A nanobody against molybdopterin synthase catalytic subunit 1

The target is molybdopterin synthase catalytic subunit 1 from Nocardioides: MTHPAVRLVGLRETPLDVEEVLGSLDDDASGGLVLFVGRVRDHDGGKGVTGLDYSAHPTALDRLTAVCERVAEEHDVHGLAAVHRVGTLDIGDAAVVVATVSSHRGAAFEASRALIDTLKAEVPIWKHQRFGDGTEEWVGSP

The starting binder is a nanobody: EVQLVESGGGLVQAGGSLRLSCVASGIDIEDDPLAWYRQPPGNERDWVATIFEDNTYYADSVKGRFTVSRDNAKNTLYLQMNSLEPEDTATYYCWDFFYKIWGQGTLVTVSS

This is the structural model for those sequences.
Amino acid sequence: MTHPAVRLVGLRETPLDVEEVLGSLDDDASGGLVLFVGRVRDHDGGKGVTGLDYSAHPTALDRLTAVCERVAEEHDVHGLAAVHRVGTLDIGDAAVVVATVSSHRGAAFEASRALIDTLKAEVPIWKHQRFGDGTEEWVGSP
Amino acid sequence: EVQLVESGGGLVQAGGSLRLSCVASGIDIEDDPLAWYRQPPGNERDWVATIFEDNTYYADSVKGRFTVSRDNAKNTLYLQMNSLEPEDTATYYCWDFFYKIWGQGTLVTVSS
């Protein structure tokens, strides 16, 4: 059994469903909710980006779960959820959706920030970007 | 033309050791996350070990017995397999997470 505040952790090969993430936290509606959606931008590194692909290491889900559990242990949250997209994305698609709920809105913001920052630093999900000139490059972790 | 070519497989007695090699061409292994997978007879491929930058990762079934490493000057990935068990019998493949390519595999047979 994972930490009870961790309500949803997932990797998805299909477009992320923000309602799924919010729905995982419905039973904790007695607090402030912070939602973060990271989307594919149309520009990176001075080049126009037309799309990107994410590859996940076989341990990525376990590592994401561990990050979520650590954030839940270190912060005063009633619930949190994190899903990350893998596979091919288009401009404007959500790459990651994170939500946190706490009775204290400052705690929800701090937990959401910690979750995103830690996820980007520790979870082995790698990106490959496509550019408007038809070139492609592998870019390391986010 | 990116290629990964595995070698070093063979027949070994239980408790023995074997070192596998994966020679890469068309890529620089220093830059990519690279892994070993294995496919036991009649089964799907299972992840074994990964190396990326200075980090190594291992499946629970091989921790403490297998060591993944690389030699950037030879553009070669290695898997040192110690304390081999019959359950380690499989075709071993290397995998590049960025290019998403497999080698052709090298067969390891562990006899009792």

The site centres on the target's loop residues H57 and P58 and its strand residues W126, H128 and W138. The nanobody meets it with all three CDR loops and framework residue W47. Numbering is sequential along each chain. All structures and binding effects here are computed, not measured.

The first design makes the replacement F97M in the binder's CDR3, where the phenylalanine rests against target H57, P58 and W126. The predicted interface is far less stable than the starting one. No reliable pose emerges; a flexible methionine probably cannot reproduce the ring's broad face.

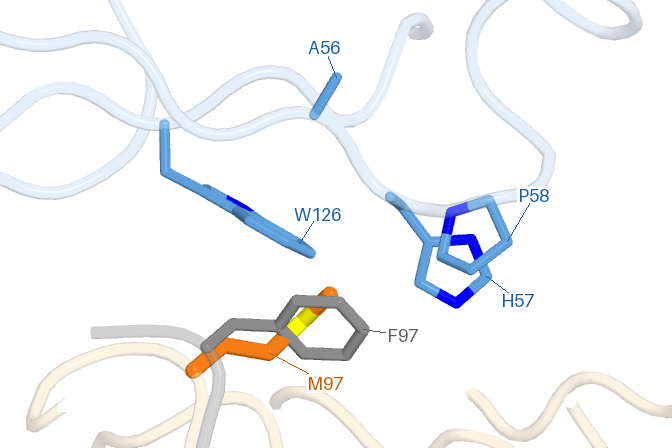
F97M overlaid on the earlier pose, with the old side chain gray, the new one orange and target H57, P58 and W126 blue. The close-ups each come from a single predicted structure, whose polar contacts are dashed; the text goes by what most predictions agree on, which may be fewer bonds.

The starting nanobody remains the current lead, and F97S puts a small hydroxyl side chain in place of the same ring. Carrying it, the nanobody is expected to bind far more weakly. Its placement is uncertain, but serine would presumably leave a gap.

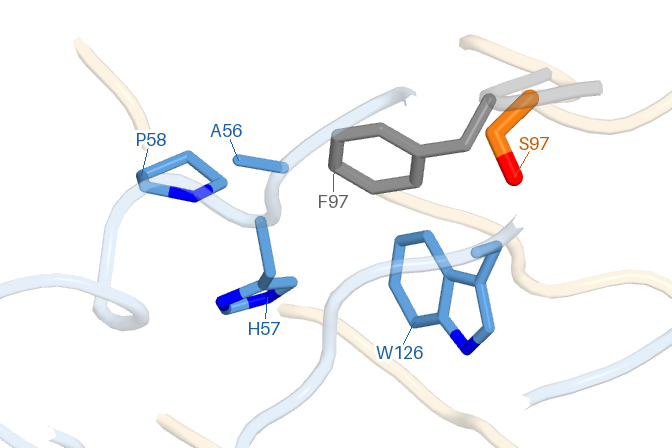
F97S on the earlier pose, beside target H57, P58 and W126.

F98D changes the neighbouring binder residue, which touches target W126 and W138. Per the model, recognition is severely impaired. The variant has no convincing pose, and burying a carboxylate against tryptophans is likely costly.

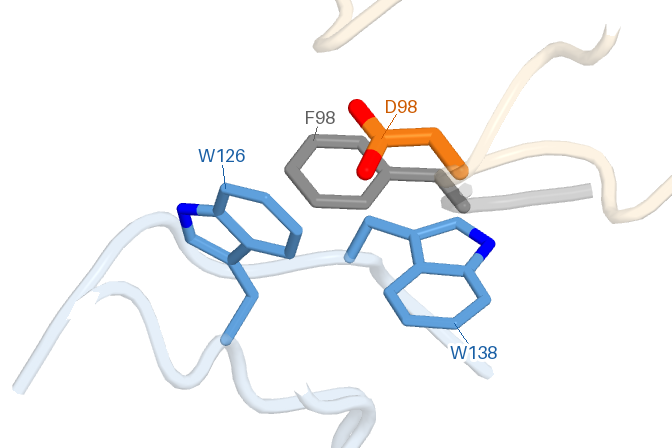
F98D on the earlier pose, with target W126 and W138.

In the binder's CDR2, F52T replaces a ring that leans on target W126. Predicted engagement wanes sharply. The new contacts are uncertain, though threonine may be too short to reach the indole.

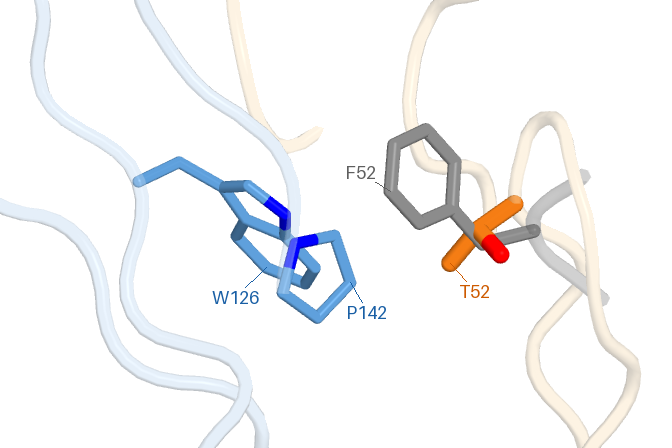
F52T near target W126 and P142.

F97H offers an imidazole where the phenyl ring meets target H57, P58 and W126. The modelled interface is much less stable, with no dependable pose. A flat ring alone seems insufficient when it is smaller and more polar.

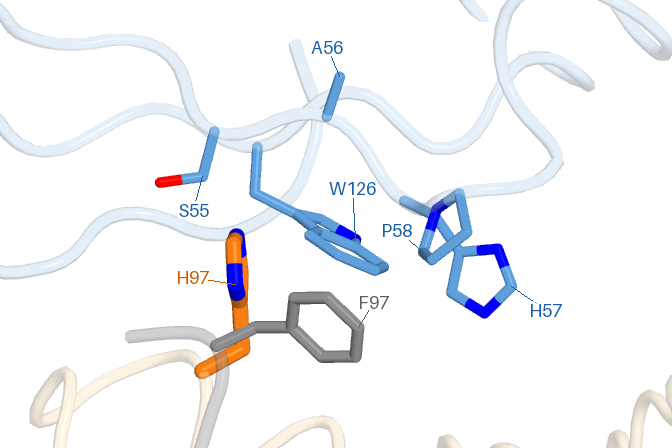
F97H on the earlier pose, facing target S55 through P58 and W126.

F52M+F98L replaces two binder rings, both touching target W126 and the latter also W138. This is predicted to be a far weaker binder than the current lead. It has no settled placement; the tryptophans may lose too much cover, but this design cannot separate the two replacements.

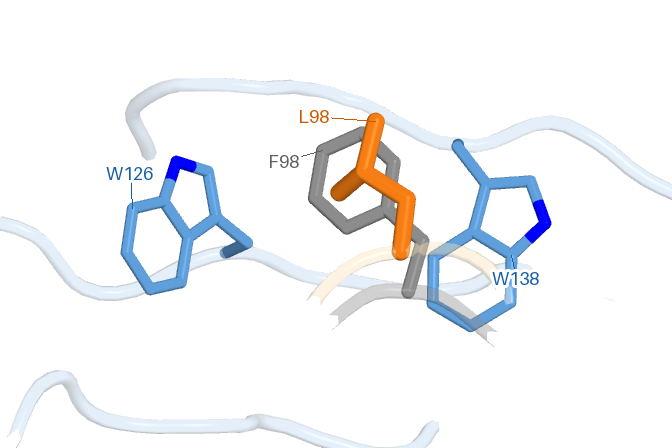
The F98L replacement of this pair, with target W126 and W138.

F97R+F98L changes the adjacent CDR3 rings that together span target H57, P58, W126 and W138. In the model, recognition suffers badly and no clear pose remains. Arginine's charge could be hard to accommodate among these rings, although its effect is not isolated.

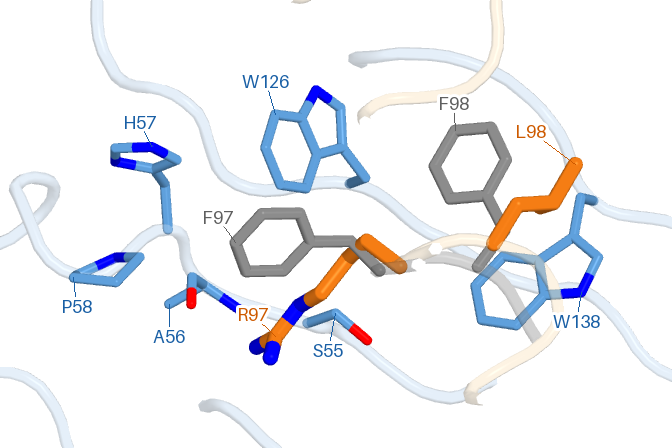
F97R+F98L on the earlier pose, among target H57, P58, W126 and W138.

T50N alters a CDR2 threonine that both hydrogen bonds to target H57 and nestles against it. Computed engagement falls steeply, leaving the geometry unresolved. Asparagine can also hydrogen bond, but perhaps has the wrong reach and shape.

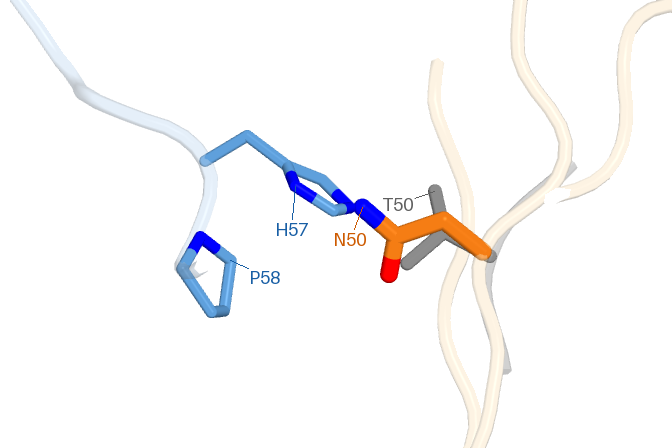
T50N on the earlier pose, next to target H57 and P58.

P33F+F98R replaces a CDR1 proline lying on target W126 and the CDR3 ring against W126 and W138. The interface is predicted to be far less stable. With no trustworthy pose, either added bulk at binder position 33 or charge at 98 could be responsible.

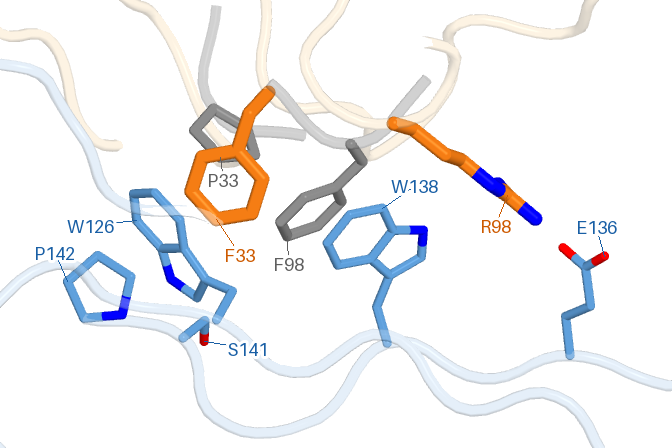
P33F+F98R with target W126, E136 and W138.

T50G removes the binder side chain that hydrogen bonds to target H57. The nanobody is expected to bind much more weakly than the current lead and cannot be placed reliably. Together with T50N, this suggests that threonine's compact pairing of hydroxyl and methyl suits the histidine.

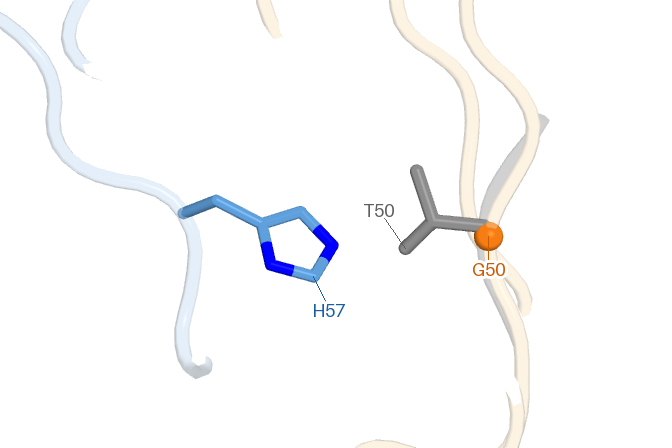
T50G on the earlier pose, beside target H57.

F97L swaps the ring against target H57, P58 and W126 for a branched aliphatic group. Per the model, recognition is greatly impaired. No firm pose results, and hydrophobicity without the phenyl shape appears inadequate here.

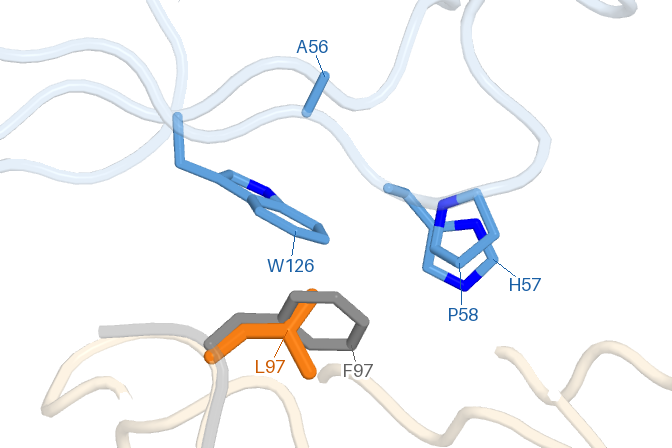
F97L on the earlier pose, with target H57, P58 and W126.

F98L alone replaces the binder ring touching target W126 and W138. Predicted engagement intensifies, and this design becomes the current lead. L98 sits against target H128 and W138, while binder D32 gains a hydrogen bond to W138 and binder P33 and F52 also reach that tryptophan. Binder Y57 loses contact with target H57, and binder K100 loses its salt bridge to target D53. The smaller leucine may let the other loops close around W138. In hindsight, F52M and F97R were probably the liabilities in the earlier pairs.

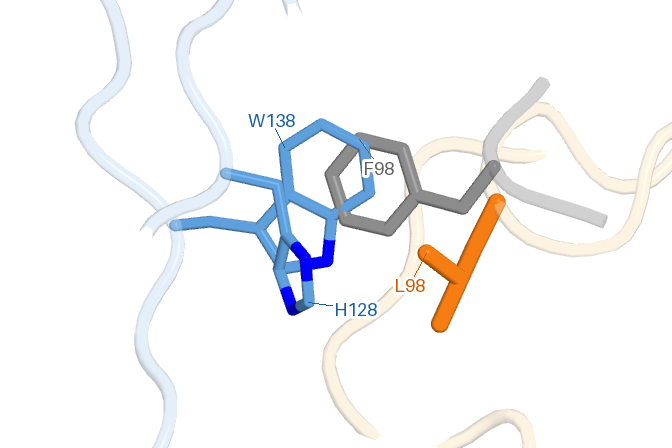
F98L with target H128 and W138, the old binder overlaid on the new pose.

On that background, D32E+N55R lengthens the CDR1 acid bonded to target W138 and replaces a CDR2 asparagine with no steady target contact. The modelled interface is more stable, so both join the current lead. E32 keeps the hydrogen bond, and R55 adds one to the backbone of target G140. Binder Y57 regains target H57, the backbone of binder F97 bonds to target S55, and binder L98 touches target D53. Arginine's reach is a plausible explanation, but neither replacement can be credited alone.

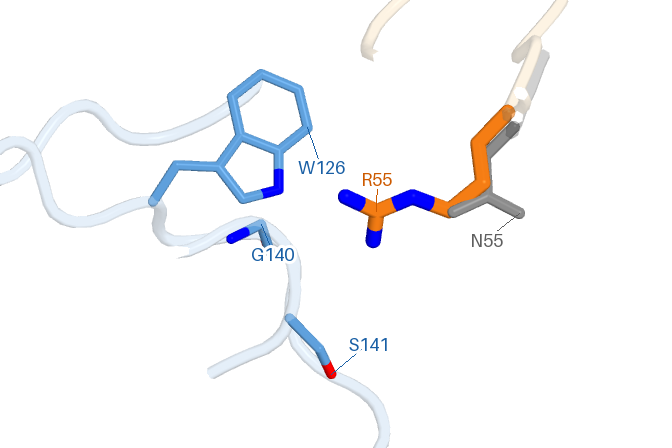
The N55R replacement, with target W126, G140 and S141.

F97G strips the ring from the binder residue that covers target H57, P58 and W126 and now bonds through its backbone to S55. Predicted binding is far weaker than for the current lead. The pose is undetermined; glycine could in principle keep the backbone bond, so lost packing or added flexibility is the likelier cause.

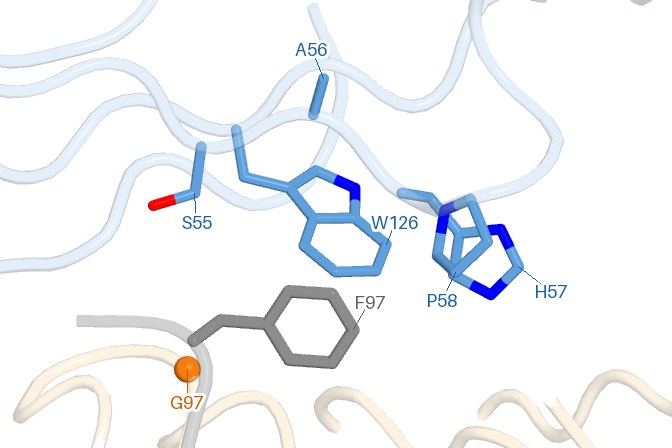
F97G on the earlier pose, facing target S55 through P58 and W126.

R55G removes the binder arginine that reaches the backbone of target G140. Computed recognition deteriorates severely, with no credible pose. The lost bond hardly explains so much, since asparagine served here without steady contact; glycine may also loosen CDR2.

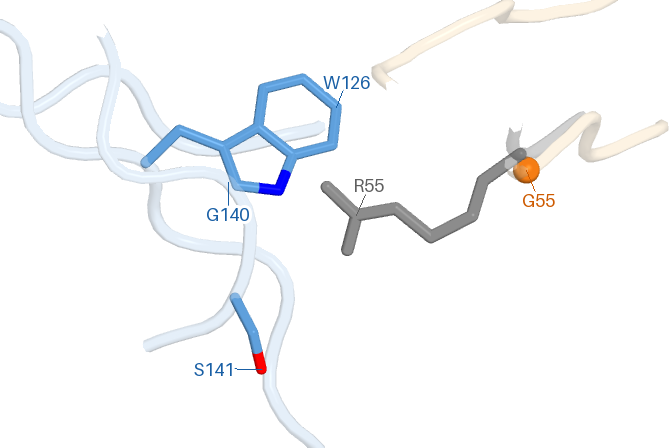
R55G on the earlier pose, near target W126, G140 and S141.

F52Y adds a hydroxyl to the binder ring contacting target W126 and W138. Engagement is predicted to wane, and the current lead stands. Y52 keeps W126 but loses W138, while binder Y57 leaves target W126 and binder L98 leaves target D53. A new hydrogen bond from the L98 backbone to target H128 and a restored salt bridge from binder K100 to D53 apparently do not compensate. The hydroxyl may disturb the fit around the tryptophans.

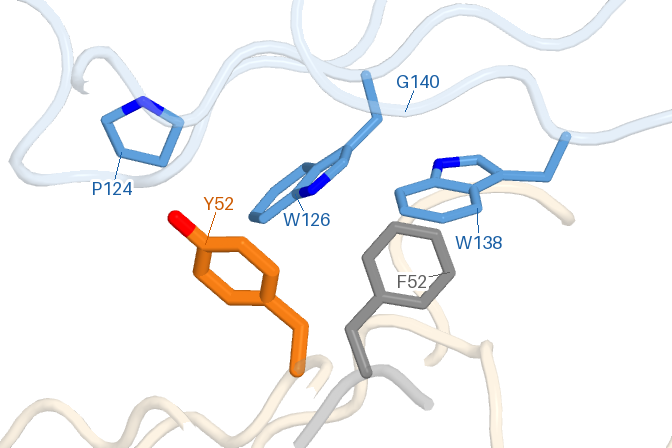
F52Y among target P124, W126, W138 and G140.

E32K reverses the charge of the binder residue hydrogen bonded to target W138. The predicted interface is more stable, making this the current lead. K32 lies against W138 instead of bonding to it, and binder L98 loses contact with target D53. Lysine's methylene chain and positive charge may both suit the electron-rich indole.

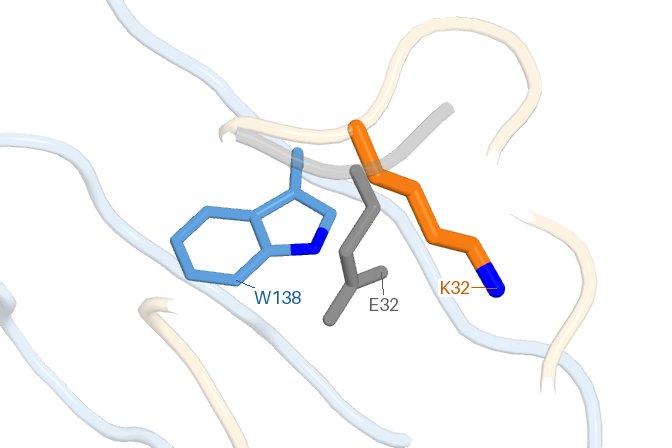
E32K beside target W138.

P33G removes the binder proline that now touches target W126 and W138. Carrying it, the nanobody is expected to bind far more weakly than the current lead. Its placement is unclear, but glycine probably sacrifices both a compact packing surface and CDR1 rigidity.

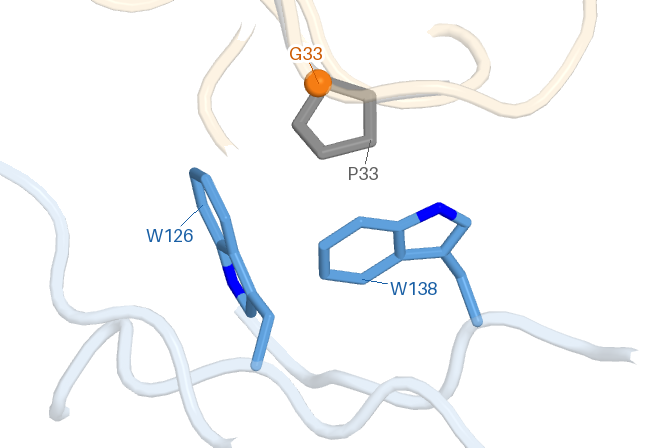
P33G on the earlier pose, with target W126 and W138.

The best design overall carries D32K+N55R+F98L relative to the start: EVQLVESGGGLVQAGGSLRLSCVASGIDIEDKPLAWYRQPPGNERDWVATIFEDRTYYADSVKGRFTVSRDNAKNTLYLQMNSLEPEDTATYYCWDFLYKIWGQGTLVTVSS

It is predicted to bind far better than the starting nanobody, with moderate confidence in the modelled interface.

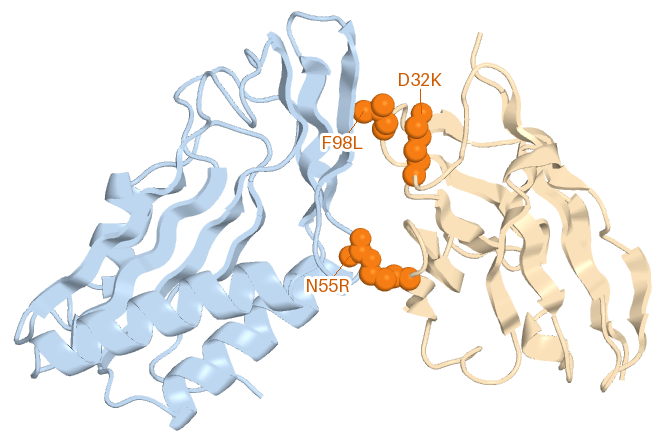
The final complex, with the target pale blue, the binder pale orange and the side chains from D32K+N55R+F98L as orange spheres.

The predictions favor a binder that fits closely around the target's rings. At target H57 and P58, that means phenylalanine at binder position 97, where every alternative tried fares far worse, and threonine at 50 to hydrogen bond with H57. Binder W47 and Y57 also line this region, though neither is varied. Around target W126 and W138, they favor proline at 33 and phenylalanine at 52, with lysine at 32 along W138 and leucine at 98 against H128 and W138. Arginine at binder position 55 reaches the backbone of target G140 and P142 in the final model, although its gain over asparagine is never isolated.

They argue against glycine at binder positions 33, 50, 55 and 97, asparagine at 50, aspartate at 98, and shrinking or hydroxylating the ring at 52. The salt bridge to target D53 appears dispensable, while snug packing around W138 appears worth preserving.